# Changes to a minibinder against a putative Bacteroidota zinc protease

The target was a putative ATP-dependent zinc protease domain-containing protein from Bacteroidota.

Target sequence: MKKKKAKIIIGSTDVVDLPELELENIPCKIDTGAYTSALHCTRVRIIEKDDQTYLSFRLYDPKFGIHNKKEYRFKDFKEKRVRSSNGEVDYRYTITTTVVLFDQKIKTAFTLSFREKMKYPILLGKRLLKNHFIVDVSQDDLNLKQKNKK

Starting binder sequence: DEEEEEAKYLRRTRLVYRLLERYANGQLFVDEIVVDYADNERFRRRLEALAREFDLRYREDGDYFYAIRRDVEQ

Computed backbone of the complex, before any changes:
């Protein structure tokens, strides 16, 4: 068995790439209080066509430097039942996509977040962090600094 | 065949009915529902009737039917 790879130190905030969604150097917060990562999106739609249901969303938000107005359509999305604070049942949607951090490609789930004011377009949760990273809250931008050395 | 097409229509109608019902009740966390009725006039009329039943705003563009809750727009 090969020697296990040491975990990488990641700070409290950084940048991240999501190449399948054409996102590069997008601000993110490391959120050890959340299991599933979150992705800010806009204009979320459900599309019904030929007995198939698709989740469609847009990532466009100039506040975060995202100027692409392309709509991304996923057939393989998951619906998650969530109980709101007032006891009502809401449904949230998750997609699975590839994240690039420290030149590592990691496939993980993202819950879509919209109609909420977010300070970061991407929150990285424990599912992504587990077995890959150790969090040092005193540091920031370690992935960005590594990328800039090139 | 006609029997297969009728079954498809009924299946699609049931799926869309439940989708619009959940959306109208605020259970779906999305901006709008889009249905491609593919130039099927019978299905288009059914969508219009459902939107009225659930008190949804709606519009059409090409072969697409857009349903929007009244409380979503400013």
């Amino acid at each position: 068995m090969k020697k296990k790879k040491a975990k990488i130190i990641i700070g409290s905030t950084d940048v991240v790439d999501l190449p399948e969604l054409e996102l590069e150097n997008i601000p993110c917060k490391i959120d050890t209080g959340a299991y599933t990562s979150a992705l800010h999106c806009t204009r979320v739609r459900i599309i019904e066509k030929d007995d198939q249901t698709y989740l469609s969303f847009r990532l466009y938000d100039p506040k975060f430097g995202i100027h692409n107005k392309k709509e991304y359509r996923f057939k393989d999305f998951k619906e998650k039942r969530v109980r709101s604070s007032n006891g009502e049942v809401d449904y949230r949607y998750t997609i699975t996509t590839t994240v690039v951090l420290f030149d590592q490609k990691i496939k993980t789930a993202f819950t879509l977040s919209f109609r909420e004011k977010m300070k970061y377009p991407i929150l990285l949760g424990k599912r992504l962090l587990k077995n890959h990273f150790i969090v040092d809250v005193s540091q920031d931008d370690l992935n960005l600094k590594q990328k800039n050395k090139k | 065949d006609e029997e297969e097409e009728e079954a498809k229509y009924l299946r699609r109608t049931r799926l869309v009915y439940r989708l619009l019902e959940r959306y109208a009740n605020g259970q779906l966390f999305v901006d709008e529902i889009v249905v491609d009725y593919a130039d099927n006039e019978r299905f288009r009329r059914r969508l219009e009737a459902l939107a009225r039943e659930f008190d949804l705003r709606y519009r059409e563009d090409g072969d697409y039917f857009y349903a929007i809750r009244r409380d979503v727009e400013q």

All structures were predicted, and every effect on binding was computed from them rather than measured.

Trial 1. The binder received glutamate in place of Gln27, a loop residue that lay against the target's Tyr91 and shared a backbone hydrogen bond with it. The modelled interaction was essentially unchanged, so the starting design remained the parent, the best design so far. Glu27 kept these contacts, probably because they did not need the side-chain amide, although the binder's Arg22 left Tyr91.

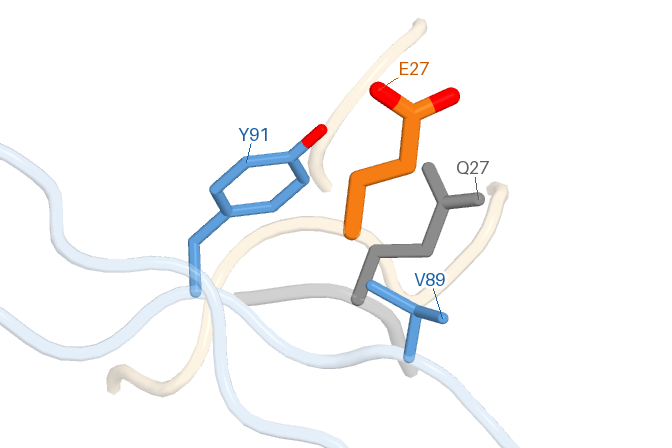
Glutamate in place of Gln27 near the target's Val89 and Tyr91, with the old side chain gray, the new one orange and target residues blue. Here and below, any dashes link polar atoms that lie close in one sampled model; the text follows the consensus of the predictions, so the two can differ.

Trial 2. Glutamine went in place of Val34, in the binder's first strand. The valine touched the target's Arg45 and Ile47 and made backbone hydrogen bonds to Ile46 and Glu48. The modelled interaction got weaker, and the change was dropped. Gln34 preserved the backbone pairing but lost Arg45, suggesting that a flexible polar side chain fitted less well than compact, strand-favoring valine.

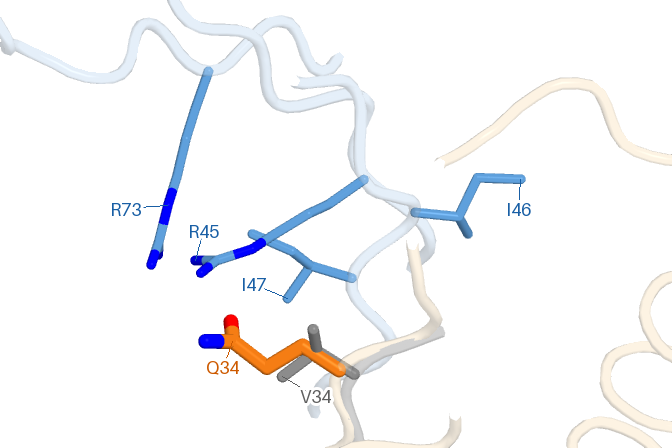
Glutamine in place of Val34, with the target's Arg45, Ile46 and Ile47.

Trial 3. This trial put tyrosine in place of Glu32, a strand residue that formed a salt bridge with the target's Arg45 and a backbone hydrogen bond with Ile46. The result was a much weaker modelled interaction, and the parent stayed. Tyr32 still touched Arg45 and added a hydrogen bond to the target's Arg43, but that apparently could not replace a negative charge on this basic patch.

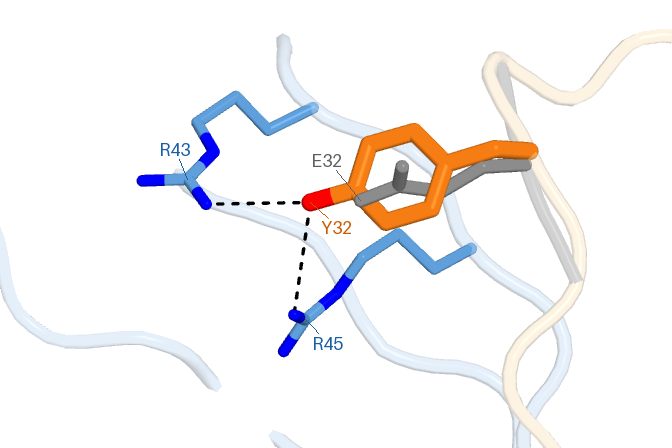
Tyrosine in place of Glu32, with the target's Arg43 and Arg45.

Trial 4. The binder took phenylalanine in place of Arg11, methionine in place of Leu15, glutamate in place of Asp31 and methionine in place of Ile33. In the first helix, Arg11 paired with the target's Asp51 and Leu15 touched Glu48. Loop residue Asp31 met the target's Arg43, Val44, Phe114 and Arg115, while strand residue Ile33 rested on Ile46. The modelled interaction weakened greatly, and the set was discarded. The salt bridges to Asp51 and Arg115 vanished, even though Glu31 retained its charge. Met15 shifted to Asp51, and Met33 stayed on Ile46. The lost charge pairs may have mattered, but no change was isolated.

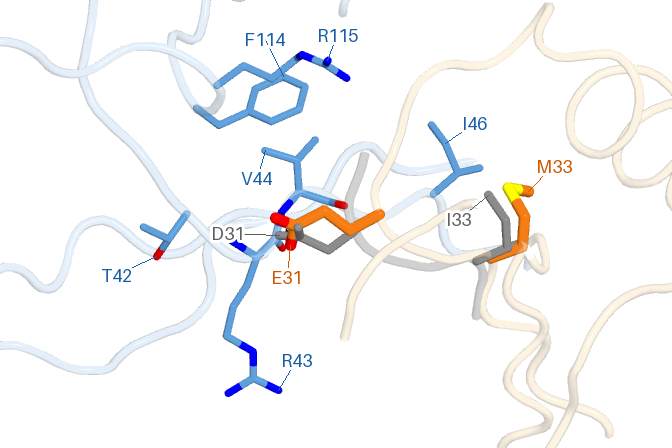
Glutamate in place of Asp31 and methionine in place of Ile33, with the target's Arg43, Val44, Ile46, Phe114 and Arg115.

Trial 5. Arginine was tried in place of Phe29, a loop residue lying against the target's Arg92 and Phe114. This weakened the modelled interaction and was not kept. Arg29 formed salt bridges with the target's Asp90 and Glu116, but sat near the like charge of Arg92, and the binder's Val30 lost the target's Tyr93. Repulsion and poorer nonpolar contact probably outweighed the new charge pairs.

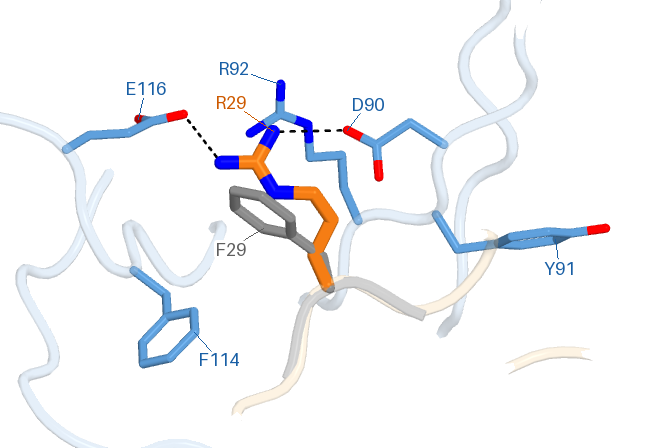
Arginine in place of Phe29, with the target's Asp90, Arg92, Phe114 and Glu116.

Trial 6. The same position received proline in place of Phe29, again removing the ring that touched the target's Arg92 and Phe114. The modelled interaction got stronger, and this design became the parent. Pro29 nestled against the target's Tyr91, Tyr93 and Phe114, and neighboring Val30 gained the target's Arg45. Tyr91 lost its contact with the binder's Arg22 and its backbone bond to Gln27. Proline's compact ring plausibly suited the aromatic surface while stiffening the loop.

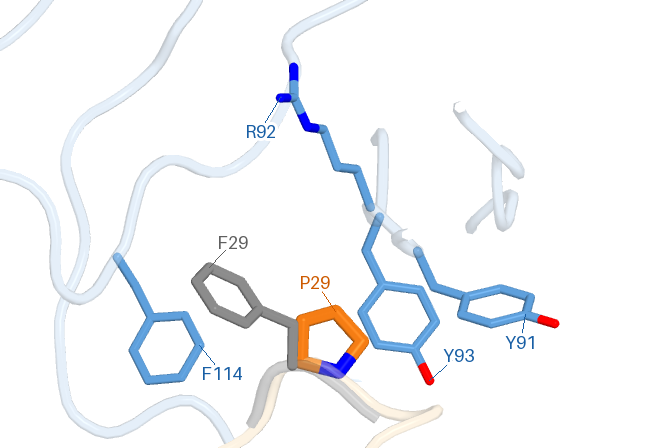
Proline in place of Phe29, with the target's Tyr91, Arg92, Tyr93 and Phe114.

Trial 7. Near the binder's C-terminus, proline went in place of Glu73, which had no steady contact with the target. The modelled interaction held level, and the parent was retained. Pro73 only grazed the target's Arg115, probably too lightly to matter.

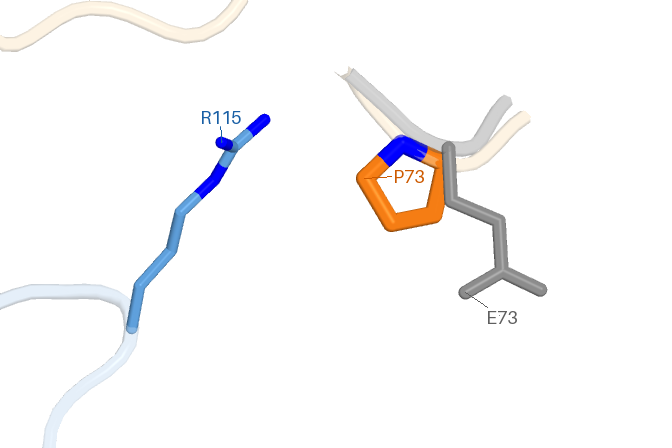
Proline in place of Glu73, with the target's Arg115.

Trial 8. Glutamate in place of Gln27 was tried on the Pro29 parent, where the glutamine touched the target's Tyr91 without a backbone bond. The modelled interaction was about as strong as before, and the change was left out. Glu27 also lay against Tyr91, which seemed indifferent to the added charge.

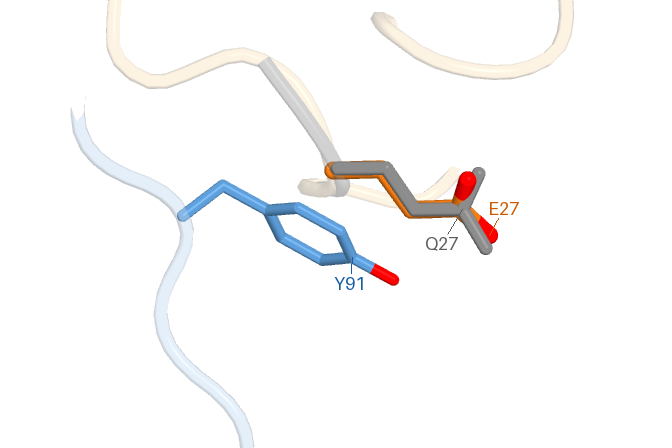
Glutamate in place of Gln27, with the target's Tyr91.

Trial 9. This trial combined glutamate in place of Pro29, serine in place of Asp31, glutamine in place of Ile33 and leucine in place of Val34. The old residues spanned the loop and strand, touching the target's aromatic patch, Arg115, Ile46 and Ile47, respectively, among others. The modelled interaction became far weaker, and the parent stood. No reliable bound arrangement was predicted, so contacts could not be read. Losing nonpolar side chains and a salt bridge together may have been too much.

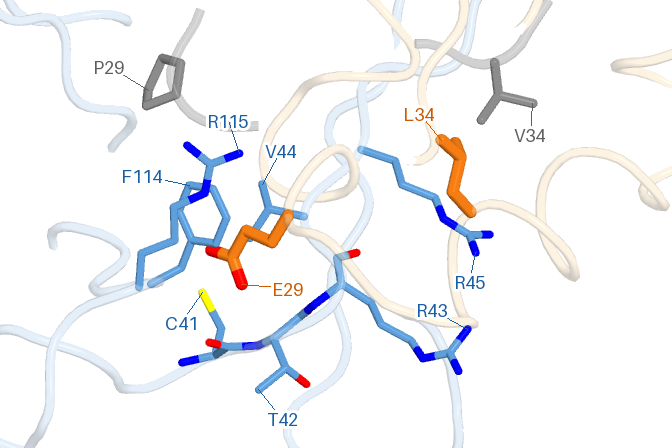
Glutamate in place of Pro29 and leucine in place of Val34, laid onto the parent's pose, with the target's Arg43, Val44, Arg45, Phe114 and Arg115.

Trial 10. The strand received threonine in place of Ile33, which rested on the target's Ile46. A large weakening of the modelled interaction followed, and the change was dropped. Thr33 hardly reached Ile46. Threonine is branched like isoleucine but shorter and polar, so the position probably needed more hydrophobic bulk.

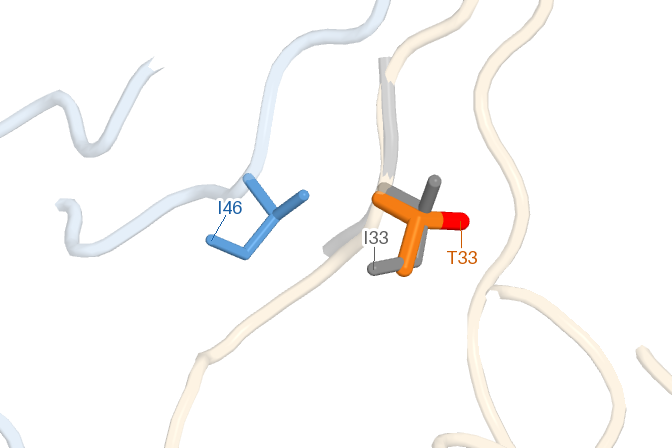
Threonine in place of Ile33, with the target's Ile46.

Trial 11. The changes were leucine in place of Lys8, serine in place of Arg22, threonine in place of Val34 and leucine in place of Phe43. Helix residue Arg22 formed a salt bridge with the target's Glu79, and Val34 touched its Arg45 and Ile47. The binder's Lys8 and Phe43 had no steady target contact. The modelled interaction was much weaker, and none was kept. The prediction could not place the binder with confidence. The missing Arg22 charge, a polar residue at 34 or a disturbed binder fold could each have contributed.

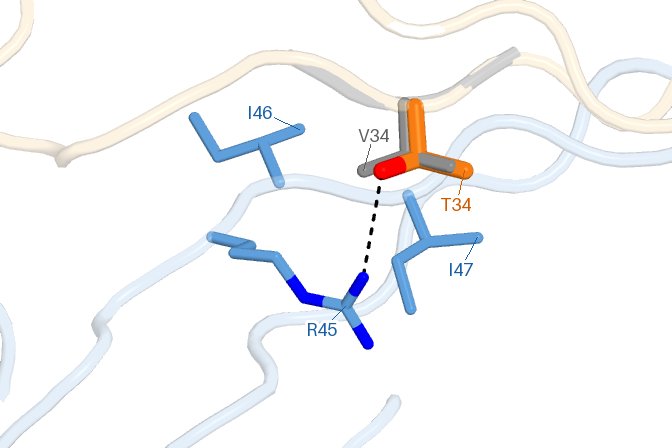
Threonine in place of Val34, with the target's Arg45, Ile46 and Ile47.

Trial 12. Leucine went in place of Pro29, which sat against the target's Tyr91, Tyr93 and Phe114. The modelled interaction got far weaker, so proline stayed. Leu29 touched the target's Asp90, Tyr91 and Arg92, missing Tyr93 and Phe114, and the binder's Val30 lost Arg45. Since phenylalanine had also done less well than proline, shape and backbone restraint seemed to count for more than hydrophobicity alone.

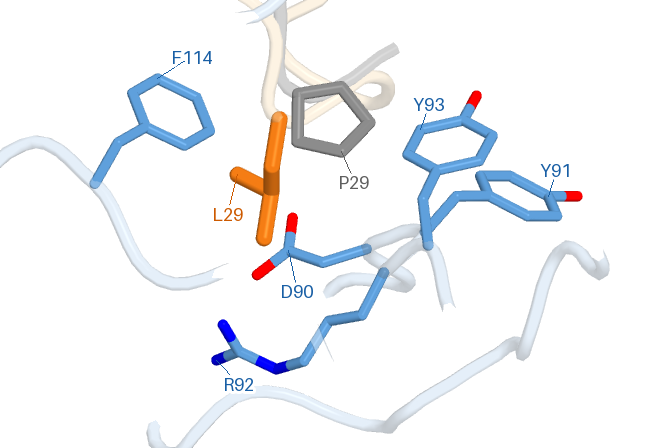
Leucine in place of Pro29, with the target's Asp90, Tyr91, Arg92, Tyr93 and Phe114.

Trial 13. The binder took asparagine in place of Lys8, leucine in place of Asp31, aspartate in place of Arg69 and tryptophan in place of Val72. Asp31 bonded to the target's backbone at Arg43 and Val44 and paired with Arg115. Val72 brushed the same arginine, while Lys8 and Arg69 had no steady partner on the target. Together the changes greatly weakened the modelled interaction and were set aside. The binder's placement was uncertain. Removing Asp31's carboxylate was a plausible cause, though it was not tested alone.

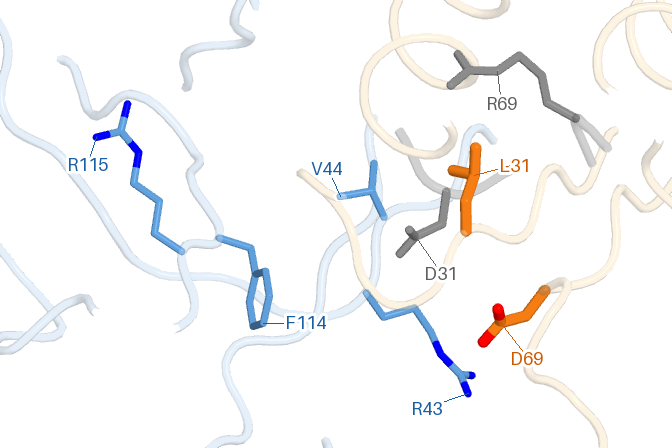
Leucine in place of Asp31 and aspartate in place of Arg69, with the target's Arg43, Val44, Phe114 and Arg115.

Trial 14. This trial brought serine in place of Thr13, lysine in place of Leu15, glutamate in place of Gln27 and proline in place of Glu73. Leu15 touched the target's Glu48 and Gln27 its Tyr91, while Thr13 and Glu73 made no steady contact. The modelled interaction grew stronger, and the whole set passed into the new parent. Lys15 formed a salt bridge with Glu48 and a hydrogen bond to the target's Thr53. The binder's Leu19 and Val35 also reached Glu48, as Arg12 and Val16 left it. Ser13 stayed clear of the target, and the changes at 27 and 73 had each been neutral alone. Lysine's charge was therefore the likeliest explanation, though it was never isolated.

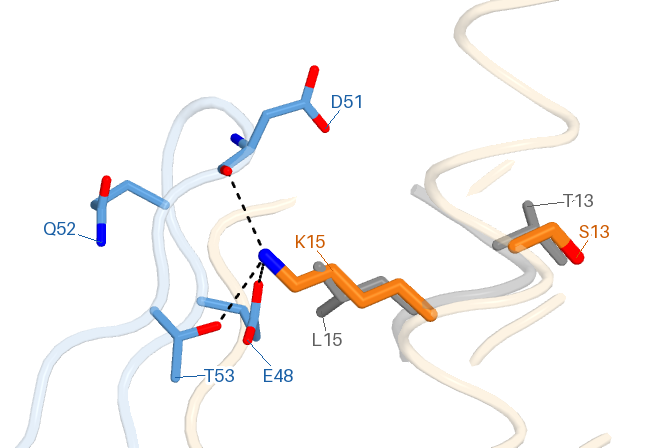
Lysine in place of Leu15 and serine in place of Thr13, with the target's Glu48, Asp51, Gln52 and Thr53.

Trial 15. The changes were tyrosine in place of Arg11, tyrosine in place of Leu19, glycine in place of Glu27 and tyrosine in place of Asp31. Arg11 and Asp31 paired with the target's Asp51 and Arg115, Leu19 touched its Ile46 and Glu48, and Glu27 met its Tyr91. The modelled interaction came out far weaker, and the parent was kept. Tyr19 reached the target's Ile46 and Thr53, and Gly27 bonded to the Tyr91 backbone. However, the salt bridges at binder positions 11, 15 and 31 disappeared, a loss that Arg12's return to Glu48 apparently did not offset. No single change could be blamed.

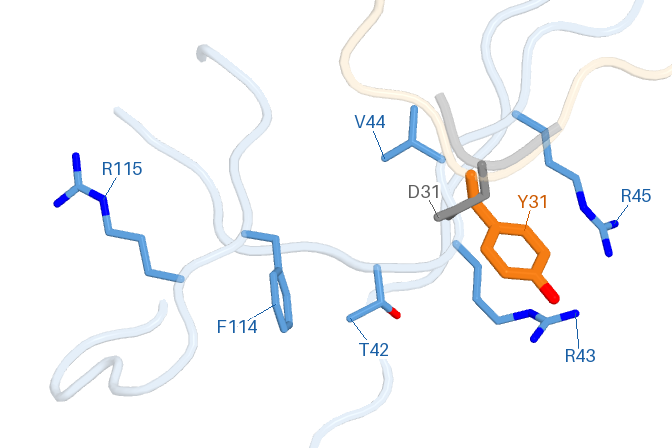
Tyrosine in place of Asp31, with the target's Arg43, Val44, Phe114 and Arg115.

Trial 16. The binder received histidine in place of Arg11, serine in place of Gly26, isoleucine in place of Glu27 and glutamine in place of Val30. Arg11 paired with the target's Asp51, Gly26 skimmed its Tyr91, and Glu27 lay against that ring. Val30 sat among the target's Val44, Arg45, Ile46 and Tyr93. This set made the modelled interaction much weaker and was dropped. No dependable complex emerged. A polar side chain in Val30's largely hydrophobic site was one possible cause among several.

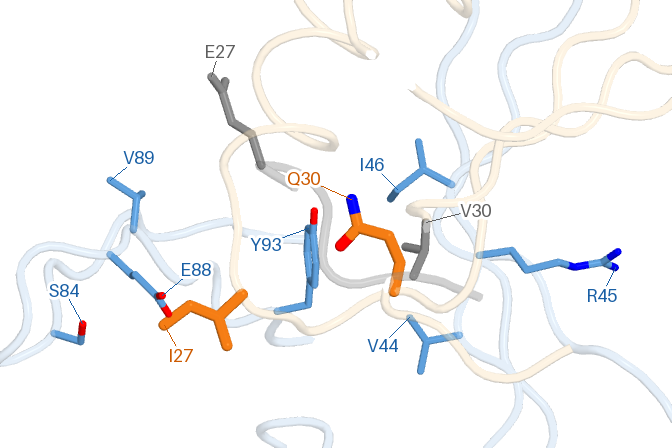
Glutamine in place of Val30 and isoleucine in place of Glu27, with the target's Val44, Arg45, Ile46 and Tyr93.

Trial 17. Glutamate went in place of Ala38, a binder loop residue without steady target contact. The modelled interaction hardly changed, and alanine stayed. Glu38 came near the like charge of the target's Asp50, but solvent may have screened the repulsion.

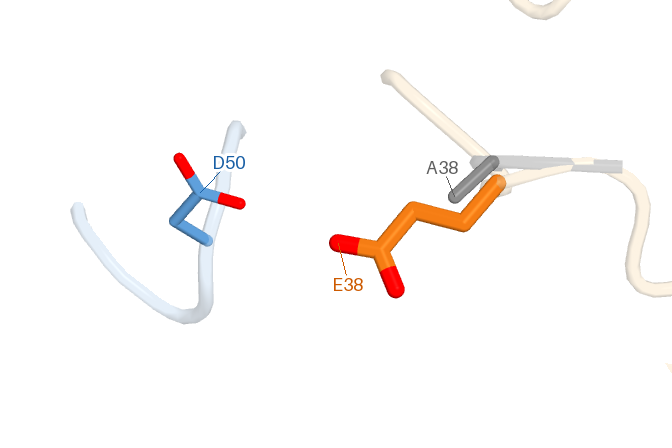
Glutamate in place of Ala38, with the target's Asp50.

Trial 18. The same loop took glycine in place of Asp39, which also had no steady target contact. The modelled interaction remained much the same, and the parent was retained. Gly39 likewise stayed off the target, which probably explained the tolerance.

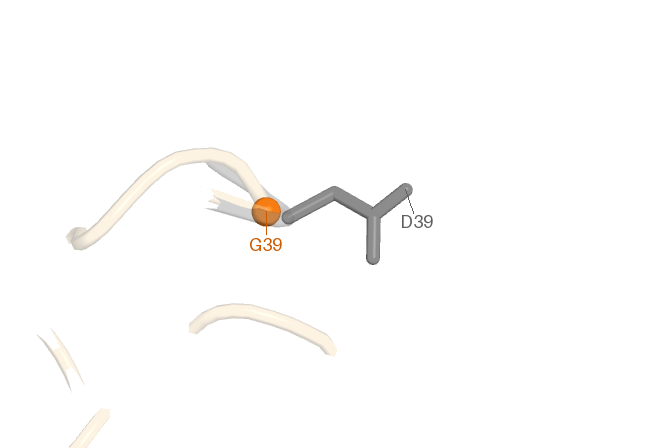
Glycine in place of Asp39, with no target residue close enough to be drawn.

The best design came from trial 14 and carried Ser13, Lys15, Glu27, Pro29 and Pro73. Its interface was confidently predicted, and its modelled interaction was far stronger than the starting design's.

Final binder sequence: DEEEEEAKYLRRSRKVYRLLERYANGELPVDEIVVDYADNERFRRRLEALAREFDLRYREDGDYFYAIRRDVPQ

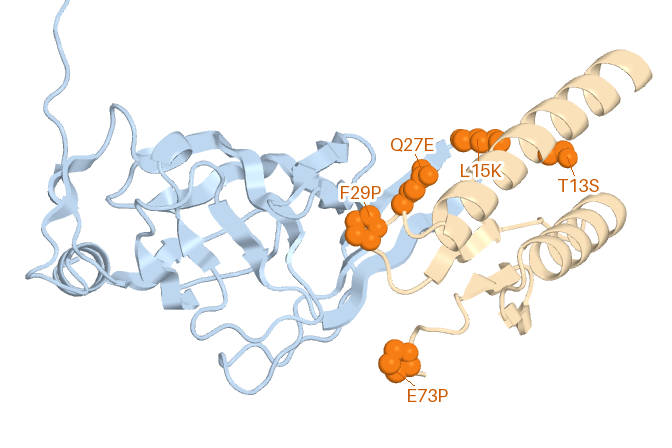
The whole final complex, with the target pale blue, the binder pale orange and side chains that differ from the start as orange spheres.

The predictions favored a binder whose residues 31 to 36 paired backbone to backbone with the target's strand at Val44, Ile46 and Glu48. Nonpolar side chains supported that pairing: Val30 against the target's Val44, Ile46 and Tyr93, Ile33 against Ile46, and Val34 against Arg45 and Ile47. Just before this stretch, proline suited the target's Tyr91 and Tyr93 better than phenylalanine, leucine or arginine did.

The favored charges complemented the target's. The binder's Asp31, Glu32 and Asp36 met the target's Arg115, Arg45 and Lys49, while helix residues Arg11, Lys15 and Arg22 met its Asp51, Glu48 and Glu79. Of these pairs, only the one at Glu32 was tested by a single change, and that at Asp36 was never tested.

The predictions argued against polar side chains at binder positions 33 and 34, losing the acid at 32 and replacing Pro29. Less directly, they argued against replacing Arg11, Val30 or Asp31, which were changed only in combination. Positions 27, 38, 39 and 73 tolerated the single changes tried.